The target is a protein-tyrosine-phosphatase from Agrococcus, with the sequence: MPEPSPPRDADASGDDAVFRILTVCSGNLCRSPLAEQLLRARLSSPEWRDLAAVEVASAGTVARDGEPMDARAAGEADRLGLRDAGVHRTRRLRAEHVERADLVVAMAQEHRAACARLVPSATRRTFTLPELAAILTSLARADAPPLEQATGAGGAARLRAVVSAAGVERGMMPPWQGDELDIADPFRRGRLAHRRTARAVDGHVAVVAERLRELAQRR

The starting binder is a 120-residue nanobody (VHH), with the sequence: EVQLVESGGGLVQAGGSLRLSCAASGFTFSINNMYWYRQAPGKEREWVAAINIGGNTFYADSVKGRFTISRDNSKNTVYLQMNSLKPEDTAVYYCNVYDQLSTEPDGRYWGQGTQVTVSS

Modelled complex:
Amino acid sequence: MPEPSPPRDADASGDDAVFRILTVCSGNLCRSPLAEQLLRARLSSPEWRDLAAVEVASAGTVARDGEPMDARAAGEADRLGLRDAGVHRTRRLRAEHVERADLVVAMAQEHRAACARLVPSATRRTFTLPELAAILTSLARADAPPLEQATGAGGAARLRAVVSAAGVERGMMPPWQGDELDIADPFRRGRLAHRRTARAVDGHVAVVAERLRELAQRR
Amino acid sequence: EVQLVESGGGLVQAGGSLRLSCAASGFTFSINNMYWYRQAPGKEREWVAAINIGGNTFYADSVKGRFTISRDNSKNTVYLQMNSLKPEDTAVYYCNVYDQLSTEPDGRYWGQGTQVTVSS
Repeated sequence: MPEPSPPRDADASGDDAVFRILTVCSGNLCRSPLAEQLLRARLSSPEWRDLAAVEVASAGTVARDGEPMDARAAGEADRLGLRDAGVHRTRRLRAEHVERADLVVAMAQEHRAACARLVPSATRRTFTLPELAAILTSLARADAPPLEQATGAGGAARLRAVVSAAGVERGMMPPWQGDELDIADPFRRGRLAHRRTARAVDGHVAVVAERLRELAQRR
Repeated sequence: EVQLVESGGGLVQAGGSLRLSCAASGFTFSINNMYWYRQAPGKEREWVAAINIGGNTFYADSVKGRFTISRDNSKNTVYLQMNSLKPEDTAVYYCNVYDQLSTEPDGRYWGQGTQVTVSS
């Protein structure tokens, strides 16, 4: 049997059943695993049964492979009802991760930039989490024009169309201020910093999940 | 080491049924989607069905209404119930996972497959 790895990502991305999300931070210890687990939980809910099987993974721009999730961050995941914090293992961000993703969700602007440096063609599908929440909310306005080419397409293709539209909408967004695009790094900080970061991640993930579903189902 | 072991294939007459199983080990089953693919002689491997961690199921058009994918997280096993089988369903059926914790560059693993043969 020849090696069973999939064909190039184009063949995998042409599979109408699967939509792939990658979350990215520095160490893959705190922010990106929390976003990963929250996205995985929300996008696997019954409301998503008519869309796509969503795969969610995470990586860190300077991560070491194989470390467990930060203990305080794992505590926040547990508080939020997530059951997968204990199985998380860190991994270093690689170009292959970015290439396979239909959507890259960075925790901060530096992580977004790192993904774009690794895979320049992914720039249009790479956003920070707060940025993406804002862009998708803008696209979901009642007076927005319909998205192109969603009619009759399978759920994964509709989600890719939403991501493409998000890339275009970015240029029309109002100017950002300061660190509005960033999720604060709680690493080596106390419980309150971790709680604030977890609340921010959870809130933005909830918006992203709802807007992706709404926009992909819009006729 | 990730291992996927398919079973349940065999010879069946058109209109019959088979149930395939895939026993999984070496990765965290409960957090990964599971997939079935098939490959007919002389053709490329094609996707058949998917099940996510929440139990939502997805099917290729050619099998909708006839095949049912399911999973049992307590047994680390994914199933494919195949009803109303047609000669066109003749293929080697493969279980598949993309495991985020893999040490391999692409993180995608295949079983060795189980043969399904549907006679007219």

The site centres on a target strand running from Ala53 to Ala57. In the starting design, CDR1 meets this strand and the target's Asp84 and Val87, while CDR2 lies along the target stretch from Arg40 to Ala53. CDR3 reaches target Arg40, Glu55, Ala57 and Arg100, and the framework touches target Asp15 and Ala17.

All structures here are computed, as is every judgement of whether binding rises, falls or holds, and nothing is measured. Residues are numbered sequentially along each chain, without an antibody numbering scheme.

The first step is Asn33Ile in CDR1, which on a quick pass through the prediction seems to help binding. Asn33 makes a hydrogen bond to the backbone of target Val54, whereas isoleucine lies against target Ala53, Val54 and Glu55. Elsewhere, binder Tyr35 loses its packing against target Glu55, and binder Tyr37 its hydrogen bond to target Asp15. Covering the strand with a nonpolar side chain appears to be worth more than the lost contacts, and Ile33 is carried forward.

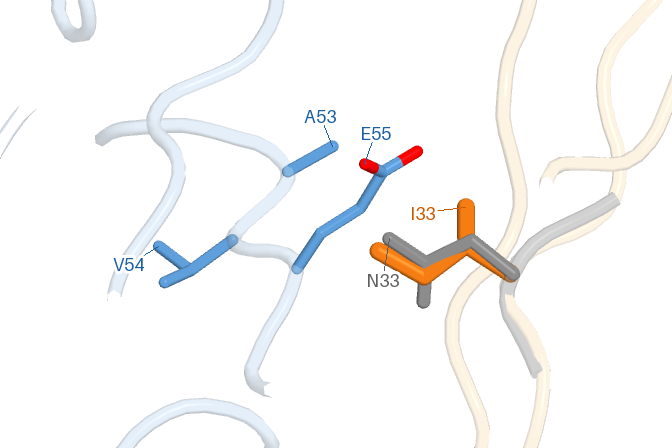
Asn33Ile, with the old side chain in gray, the new one in orange, and target Ala53, Val54 and Glu55 in blue. Here and below, any dashes link polar atoms that lie close in one sampled model; the text goes by what most predictions agree on, which may be fewer bonds.

Phe58Tyr in CDR2 greatly weakens predicted binding to the target. Phenylalanine rests against target Arg49, Ala52 and Ala53. Tyrosine keeps the alanine contacts and adds hydrogen bonds to the backbone of target Trp48 and Ala52, but lets go of Arg49. A hydroxyl must shed water to enter an interface, so its new bonds may not repay the lost packing. Phe58 stays.

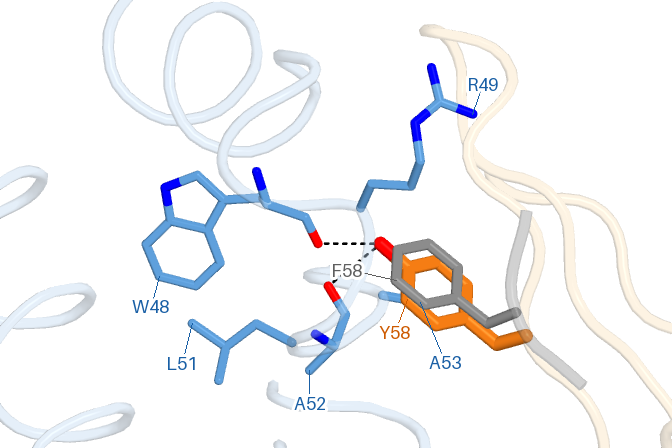
Phe58Tyr beside target Trp48, Arg49, Ala52 and Ala53.

The outcome of Leu101Asn in CDR3 is a large improvement in computed engagement of the target. Leucine simply leans on target Val87, while asparagine hydrogen-bonds to the backbone of target Val87 and Arg89 and lies against Arg89. A short amide can both donate and accept hydrogen bonds, which plausibly suits this accessible backbone.

Other contacts shift too and may contribute. Binder Tyr35 regains its packing against target Glu55, binder Tyr98 bonds to target Arg91, and binder Gln100 trades hydrogen bonds to target Arg40 and the Val56 backbone for contact with Ala57. The best design so far is now Asn33Ile/Leu101Asn.

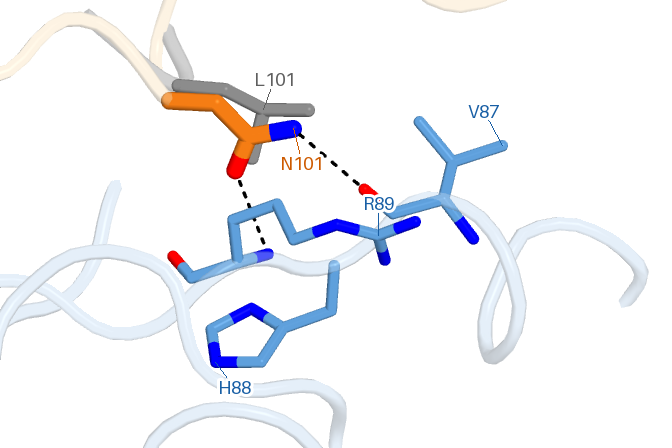
Leu101Asn with target Val87, His88 and Arg89.

From what the model says, Arg108Lys in CDR3 likely diminishes binding by a wide margin. Arginine forms a salt bridge with target Glu55, although it sits near the like charges of target Arg20 and Arg100. Lysine loses the bridge and remains close to Arg100. Keeping the charge is evidently not enough, and the longer reach and broad guanidinium group of arginine may be needed to find the acid among these basic neighbours. Arg108 is retained.

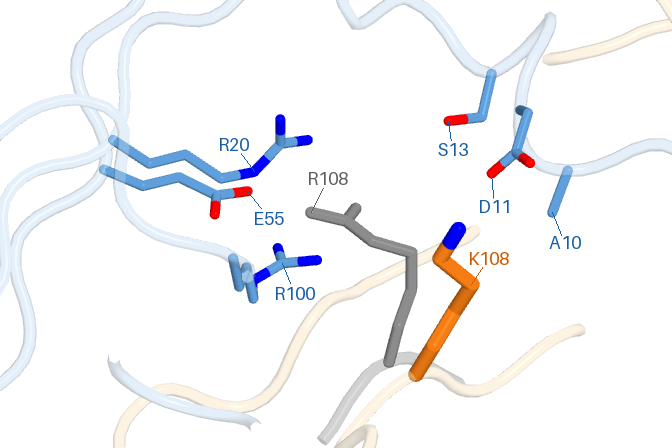
Arg108Lys among target Arg20, Glu55 and Arg100.

Against the best design so far, Ile53Pro in CDR2 is predicted to give a poorer binder. Isoleucine fits against Arg40 and Ser44 on a target helix, while proline only grazes Ser44. The compact ring probably cannot span the same surface, and a new contact between binder Trp110 and target Pro6 does not make up for it. The replacement is dropped.

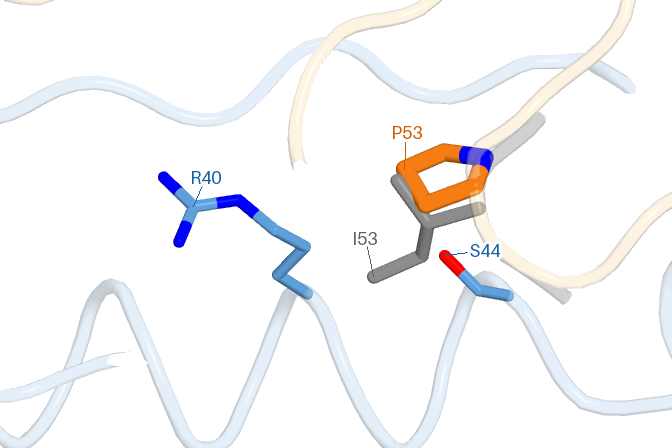
Ile53Pro next to target Arg40 and Ser44.

A quick look at Ile33Phe suggests that it badly hurts predicted binding. Isoleucine covers target Ala53, Val54 and Glu55, but with phenylalanine the model finds no reliable bound arrangement, so there are no new contacts to compare. The ring may be too bulky for the space over the strand, though that is only an inference. Ile33 stays.

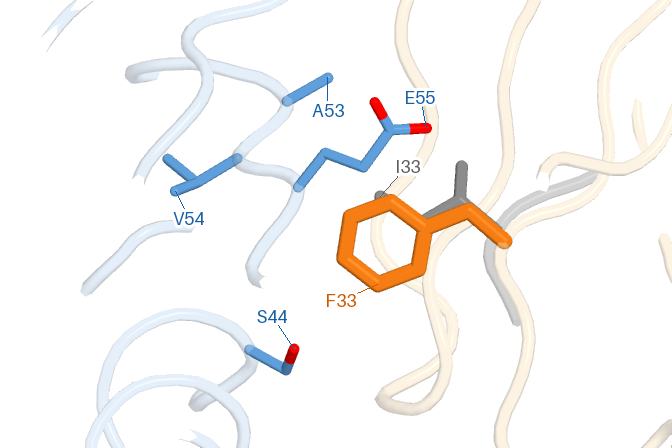
Ile33Phe with target Ser44, Ala53, Val54 and Glu55.

Asn101Met is expected to weaken binding to the target sharply. Methionine touches target His88 but gives up asparagine's hydrogen bonds to the Val87 and Arg89 backbone. Binder Gln100 also reverts, leaving target Ala57 and bonding again to target Arg40 and Val56. Both leucine and methionine fare much worse than asparagine here, which suggests that this position rewards a polar partner for the backbone. Asn101 is kept.

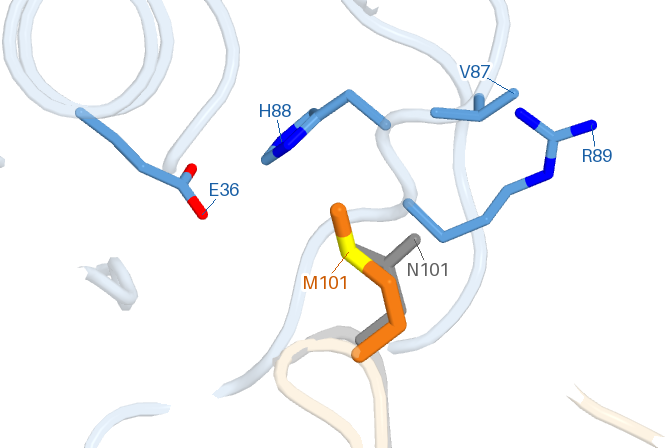
Asn101Met beside target Val87, His88 and Arg89.

For modelled engagement of the target, the outcome of Phe58Ile is a large loss. Isoleucine leaves the patch formed by target Arg49, Ala52 and Ala53 and touches target Ala17 instead. Binder Ile53 also loses target Ser44, and binder Arg108 loses its salt bridge to target Glu55. A branched aliphatic group seems unable to stand in for the flat ring, which may help to seat the wider interface. Phe58 remains.

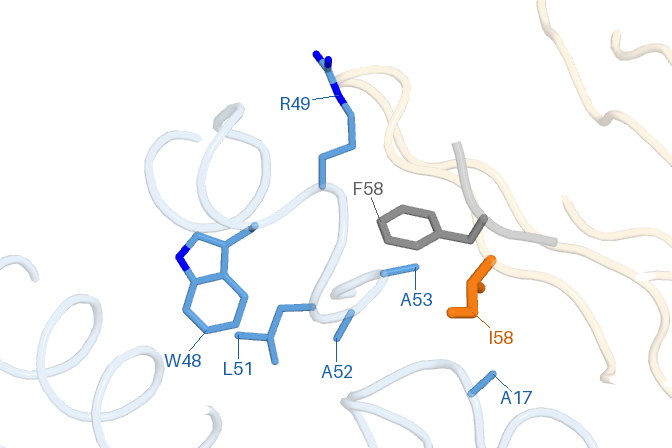
Phe58Ile with target Ala17, Arg49, Ala52 and Ala53.

According to the model, Tyr98Ser in CDR3 likely diminishes binding. Tyrosine lies against target Glu55 and Arg100 and hydrogen-bonds to target Arg91, whereas serine hardly reaches Glu55 and Arg100. Binder Gln100 gains a hydrogen bond to target Arg40 and loses contact with target Ala57. Serine is probably too short to engage this surface usefully, and it is not adopted.

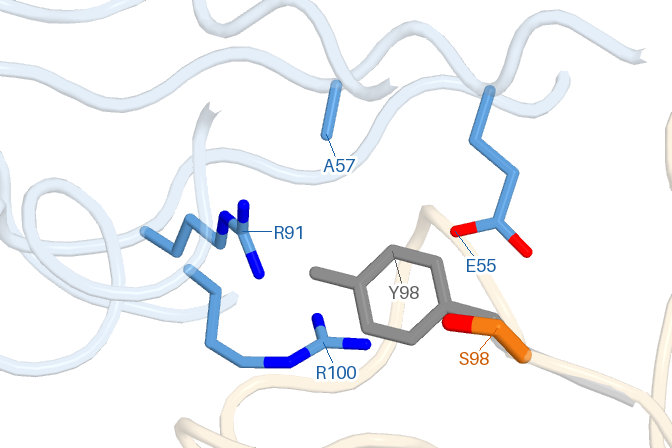
Tyr98Ser near target Glu55, Ala57, Arg91 and Arg100.

Compared with the best design so far, Ser102Thr in CDR3 is predicted to make a poorer binder. Both residues hydrogen-bond to target Arg91 through their own backbone, so the contacts do not explain the difference. Ser102 stays.

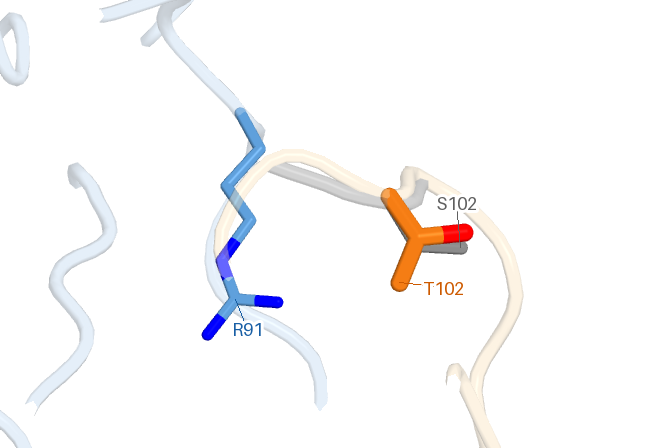
Ser102Thr beside target Arg91.

On a quick pass, Tyr98Asn seems about neutral for predicted binding. Asparagine gives up the contacts with target Arg91 and Arg100, but stays against target Glu55 and adds a hydrogen bond to it. Binder Tyr35 loses its packing against that glutamate, and binder Asn101 loses its hold on target Arg89. Set beside the serine result, this suggests that position 98 needs firm contact with Glu55, which either a ring or an amide can provide. With no gain, Tyr98 is retained.

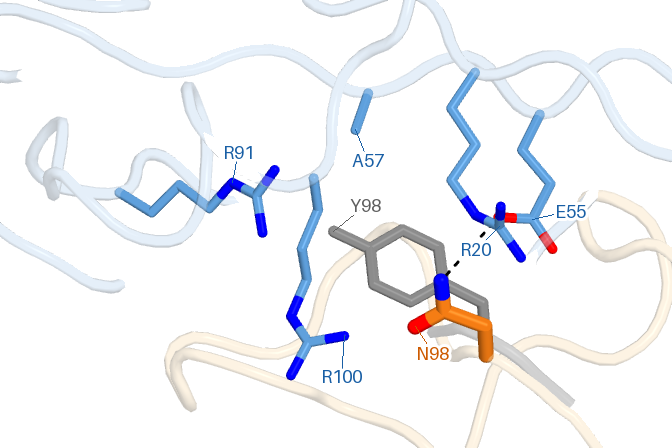
Tyr98Asn with target Glu55, Arg91 and Arg100.

Asn56Gln in CDR2 weakens computed binding to the target. Asparagine hydrogen-bonds to the backbone of target Ser44 and Ser45 and rests on target Arg49. Glutamine keeps Arg49 and touches target Pro46, but the hydrogen bonds disappear. The extra methylene probably carries the amide out of register with the backbone, so Asn56 is kept.

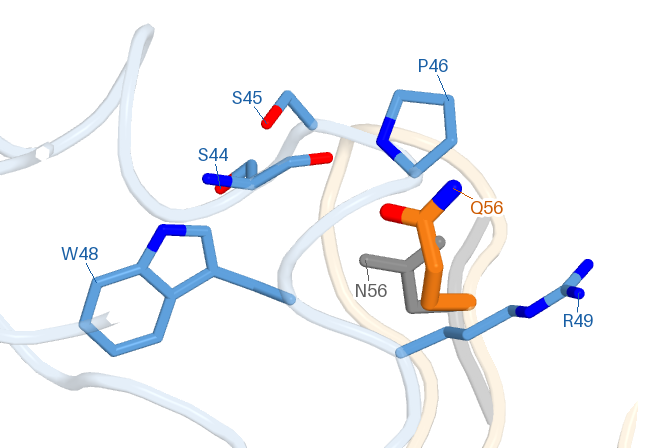
Asn56Gln alongside target Ser44, Ser45, Pro46 and Arg49.

The outcome of Thr103Leu in CDR3 is an improvement in predicted engagement. Threonine contacts target Asp65, and leucine keeps that contact while extending to target Arg91. Charged residues have methylene groups that a nonpolar neighbour can lie against, and the longer leucine plausibly takes advantage of this. The best design so far becomes Asn33Ile/Leu101Asn/Thr103Leu.

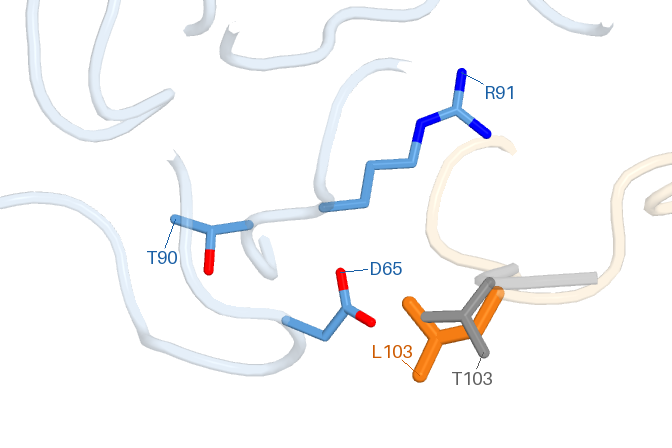
Thr103Leu with target Asp65, Thr90 and Arg91.

The next step repeats Phe58Tyr on this updated design, and the model says it likely has little effect on binding. Tyrosine again bonds to the backbone of target Trp48 and Ala52, but now keeps all of phenylalanine's packing, including target Arg49. Binder Asn56 loses its bond to the backbone of target Ser44. The retained Arg49 contact may explain why the earlier penalty is absent, and the comparison shows that an outcome can depend on the rest of the design. Phe58 stays.

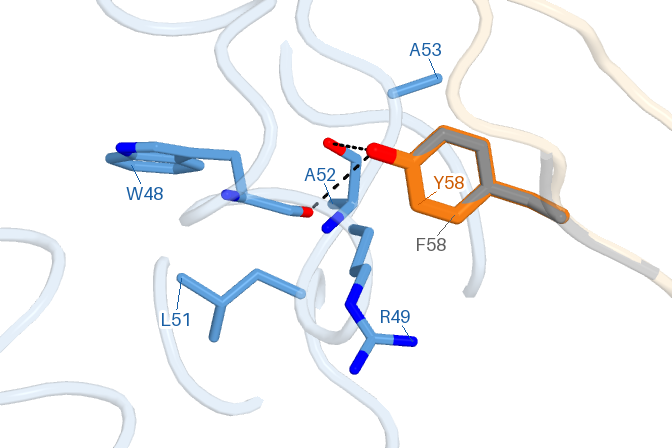
Phe58Tyr among target Trp48, Arg49, Leu51, Ala52 and Ala53.

Against the best design so far, a repeat of Phe58Ile is predicted to leave a much poorer binder. In place of the ring's broad contact, isoleucine only brushes target Ala17 and Ala53. Binder Tyr37 and Arg108 gain polar contacts with target Asp15. However, binder Ile53 parts from target Ser44, binder Gln100 parts from target Arg40, and binder Asn101 loses its bond to target Arg89. The aromatic ring appears to matter in both backgrounds, and it is kept.

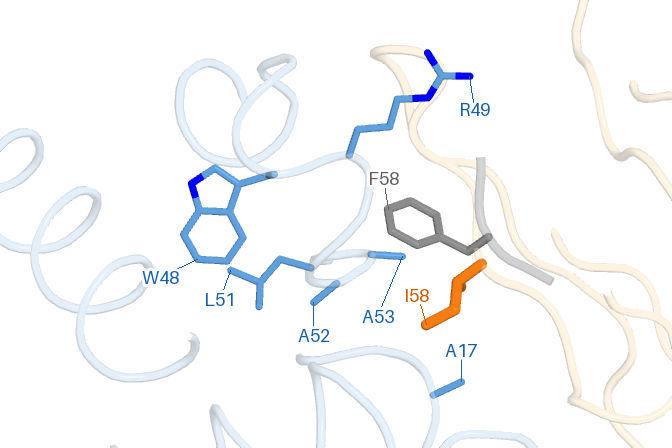
Phe58Ile near target Ala17, Arg49, Ala52 and Ala53.

A quick reading of Arg108Leu is that it seems to hurt modelled binding. Leucine removes the positive charge near target Arg20 and Arg100, but it also forfeits the salt bridge to target Glu55 and makes only glancing contact with Arg100. Binder Gln100 loses its packing against target Arg40, and binder Ser102 its backbone bond to target Arg91. Together with the lysine result, this suggests that the bridge is worth the nearby repulsion. Arg108 remains.

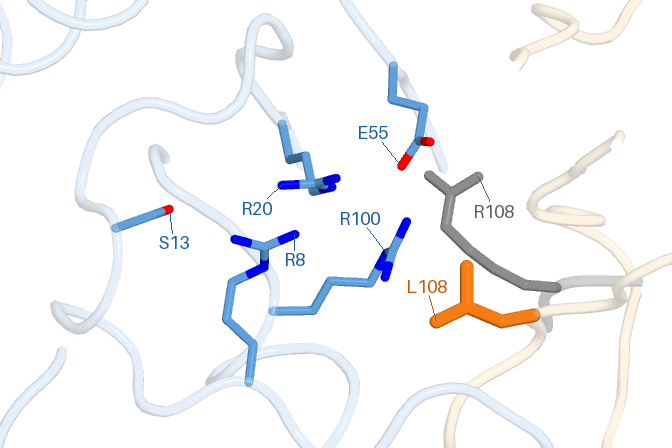
Arg108Leu with target Arg20, Glu55 and Arg100.

Ile33Trp is predicted to weaken binding to the target severely. Tryptophan still touches target Ala53 and Val54 but loses Glu55. Binder Ile53 comes away from target Arg40 and Ser44, and binder Leu103 from target Arg91. These wider losses suggest that a large ring props the surfaces apart, a reading that also fits the phenylalanine result. Ile33 is retained.

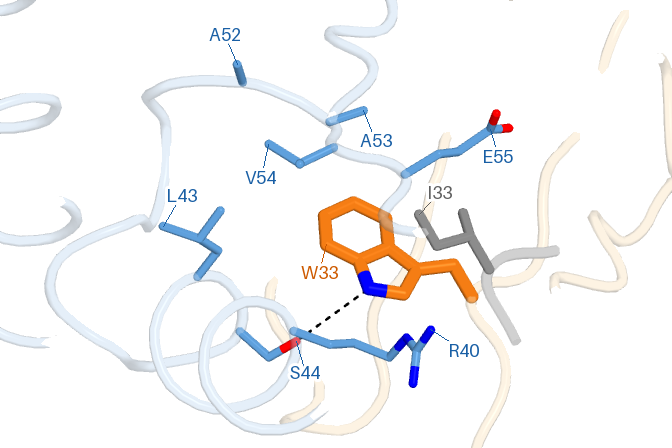
Ile33Trp beside target Arg40, Ser44, Ala53, Val54 and Glu55.

The best design overall is Asn33Ile/Leu101Asn/Thr103Leu. It is predicted to bind far better than the start, and its interface is modelled with confidence. Its sequence is: EVQLVESGGGLVQAGGSLRLSCAASGFTFSINIMYWYRQAPGKEREWVAAINIGGNTFYADSVKGRFTISRDNSKNTVYLQMNSLKPEDTAVYYCNVYDQNSLEPDGRYWGQGTQVTVSS

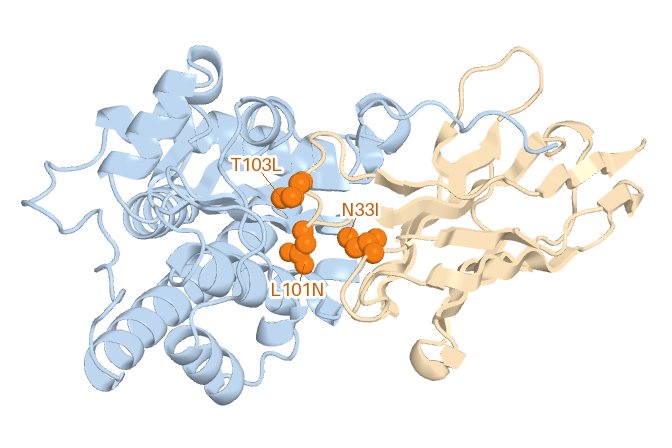
The whole final complex, with the target in pale blue, the binder in pale orange, and the side chains from Asn33Ile/Leu101Asn/Thr103Leu as orange spheres.

For this target, the predictions favor side chains closely matched in size and shape to each patch. Over the central strand, they favor a moderately sized aliphatic residue, isoleucine, at binder position 33. In CDR2 they favor isoleucine at 53 against the target helix, and an aromatic ring at 58 across target Arg49, Ala52 and Ala53, with phenylalanine more dependable than tyrosine. Where the target offers its backbone, around Ser44 and Ser45 and around Val87 and Arg89, they favor the short amide of asparagine at binder positions 56 and 101.

Target Glu55 is a hub in the model, engaged by a hydrogen bond from binder Tyr35, a salt bridge from binder Arg108, and tyrosine or asparagine at binder position 98. Near target Arg91, the favored binder residues are serine at 102 and leucine at 103. The predictions argue against large rings at 33, isoleucine at 58 and nonpolar chains at 101. They also disfavor shortening 53 to proline or 98 to serine, enlarging 56 or 102, and giving up the salt bridge at 108.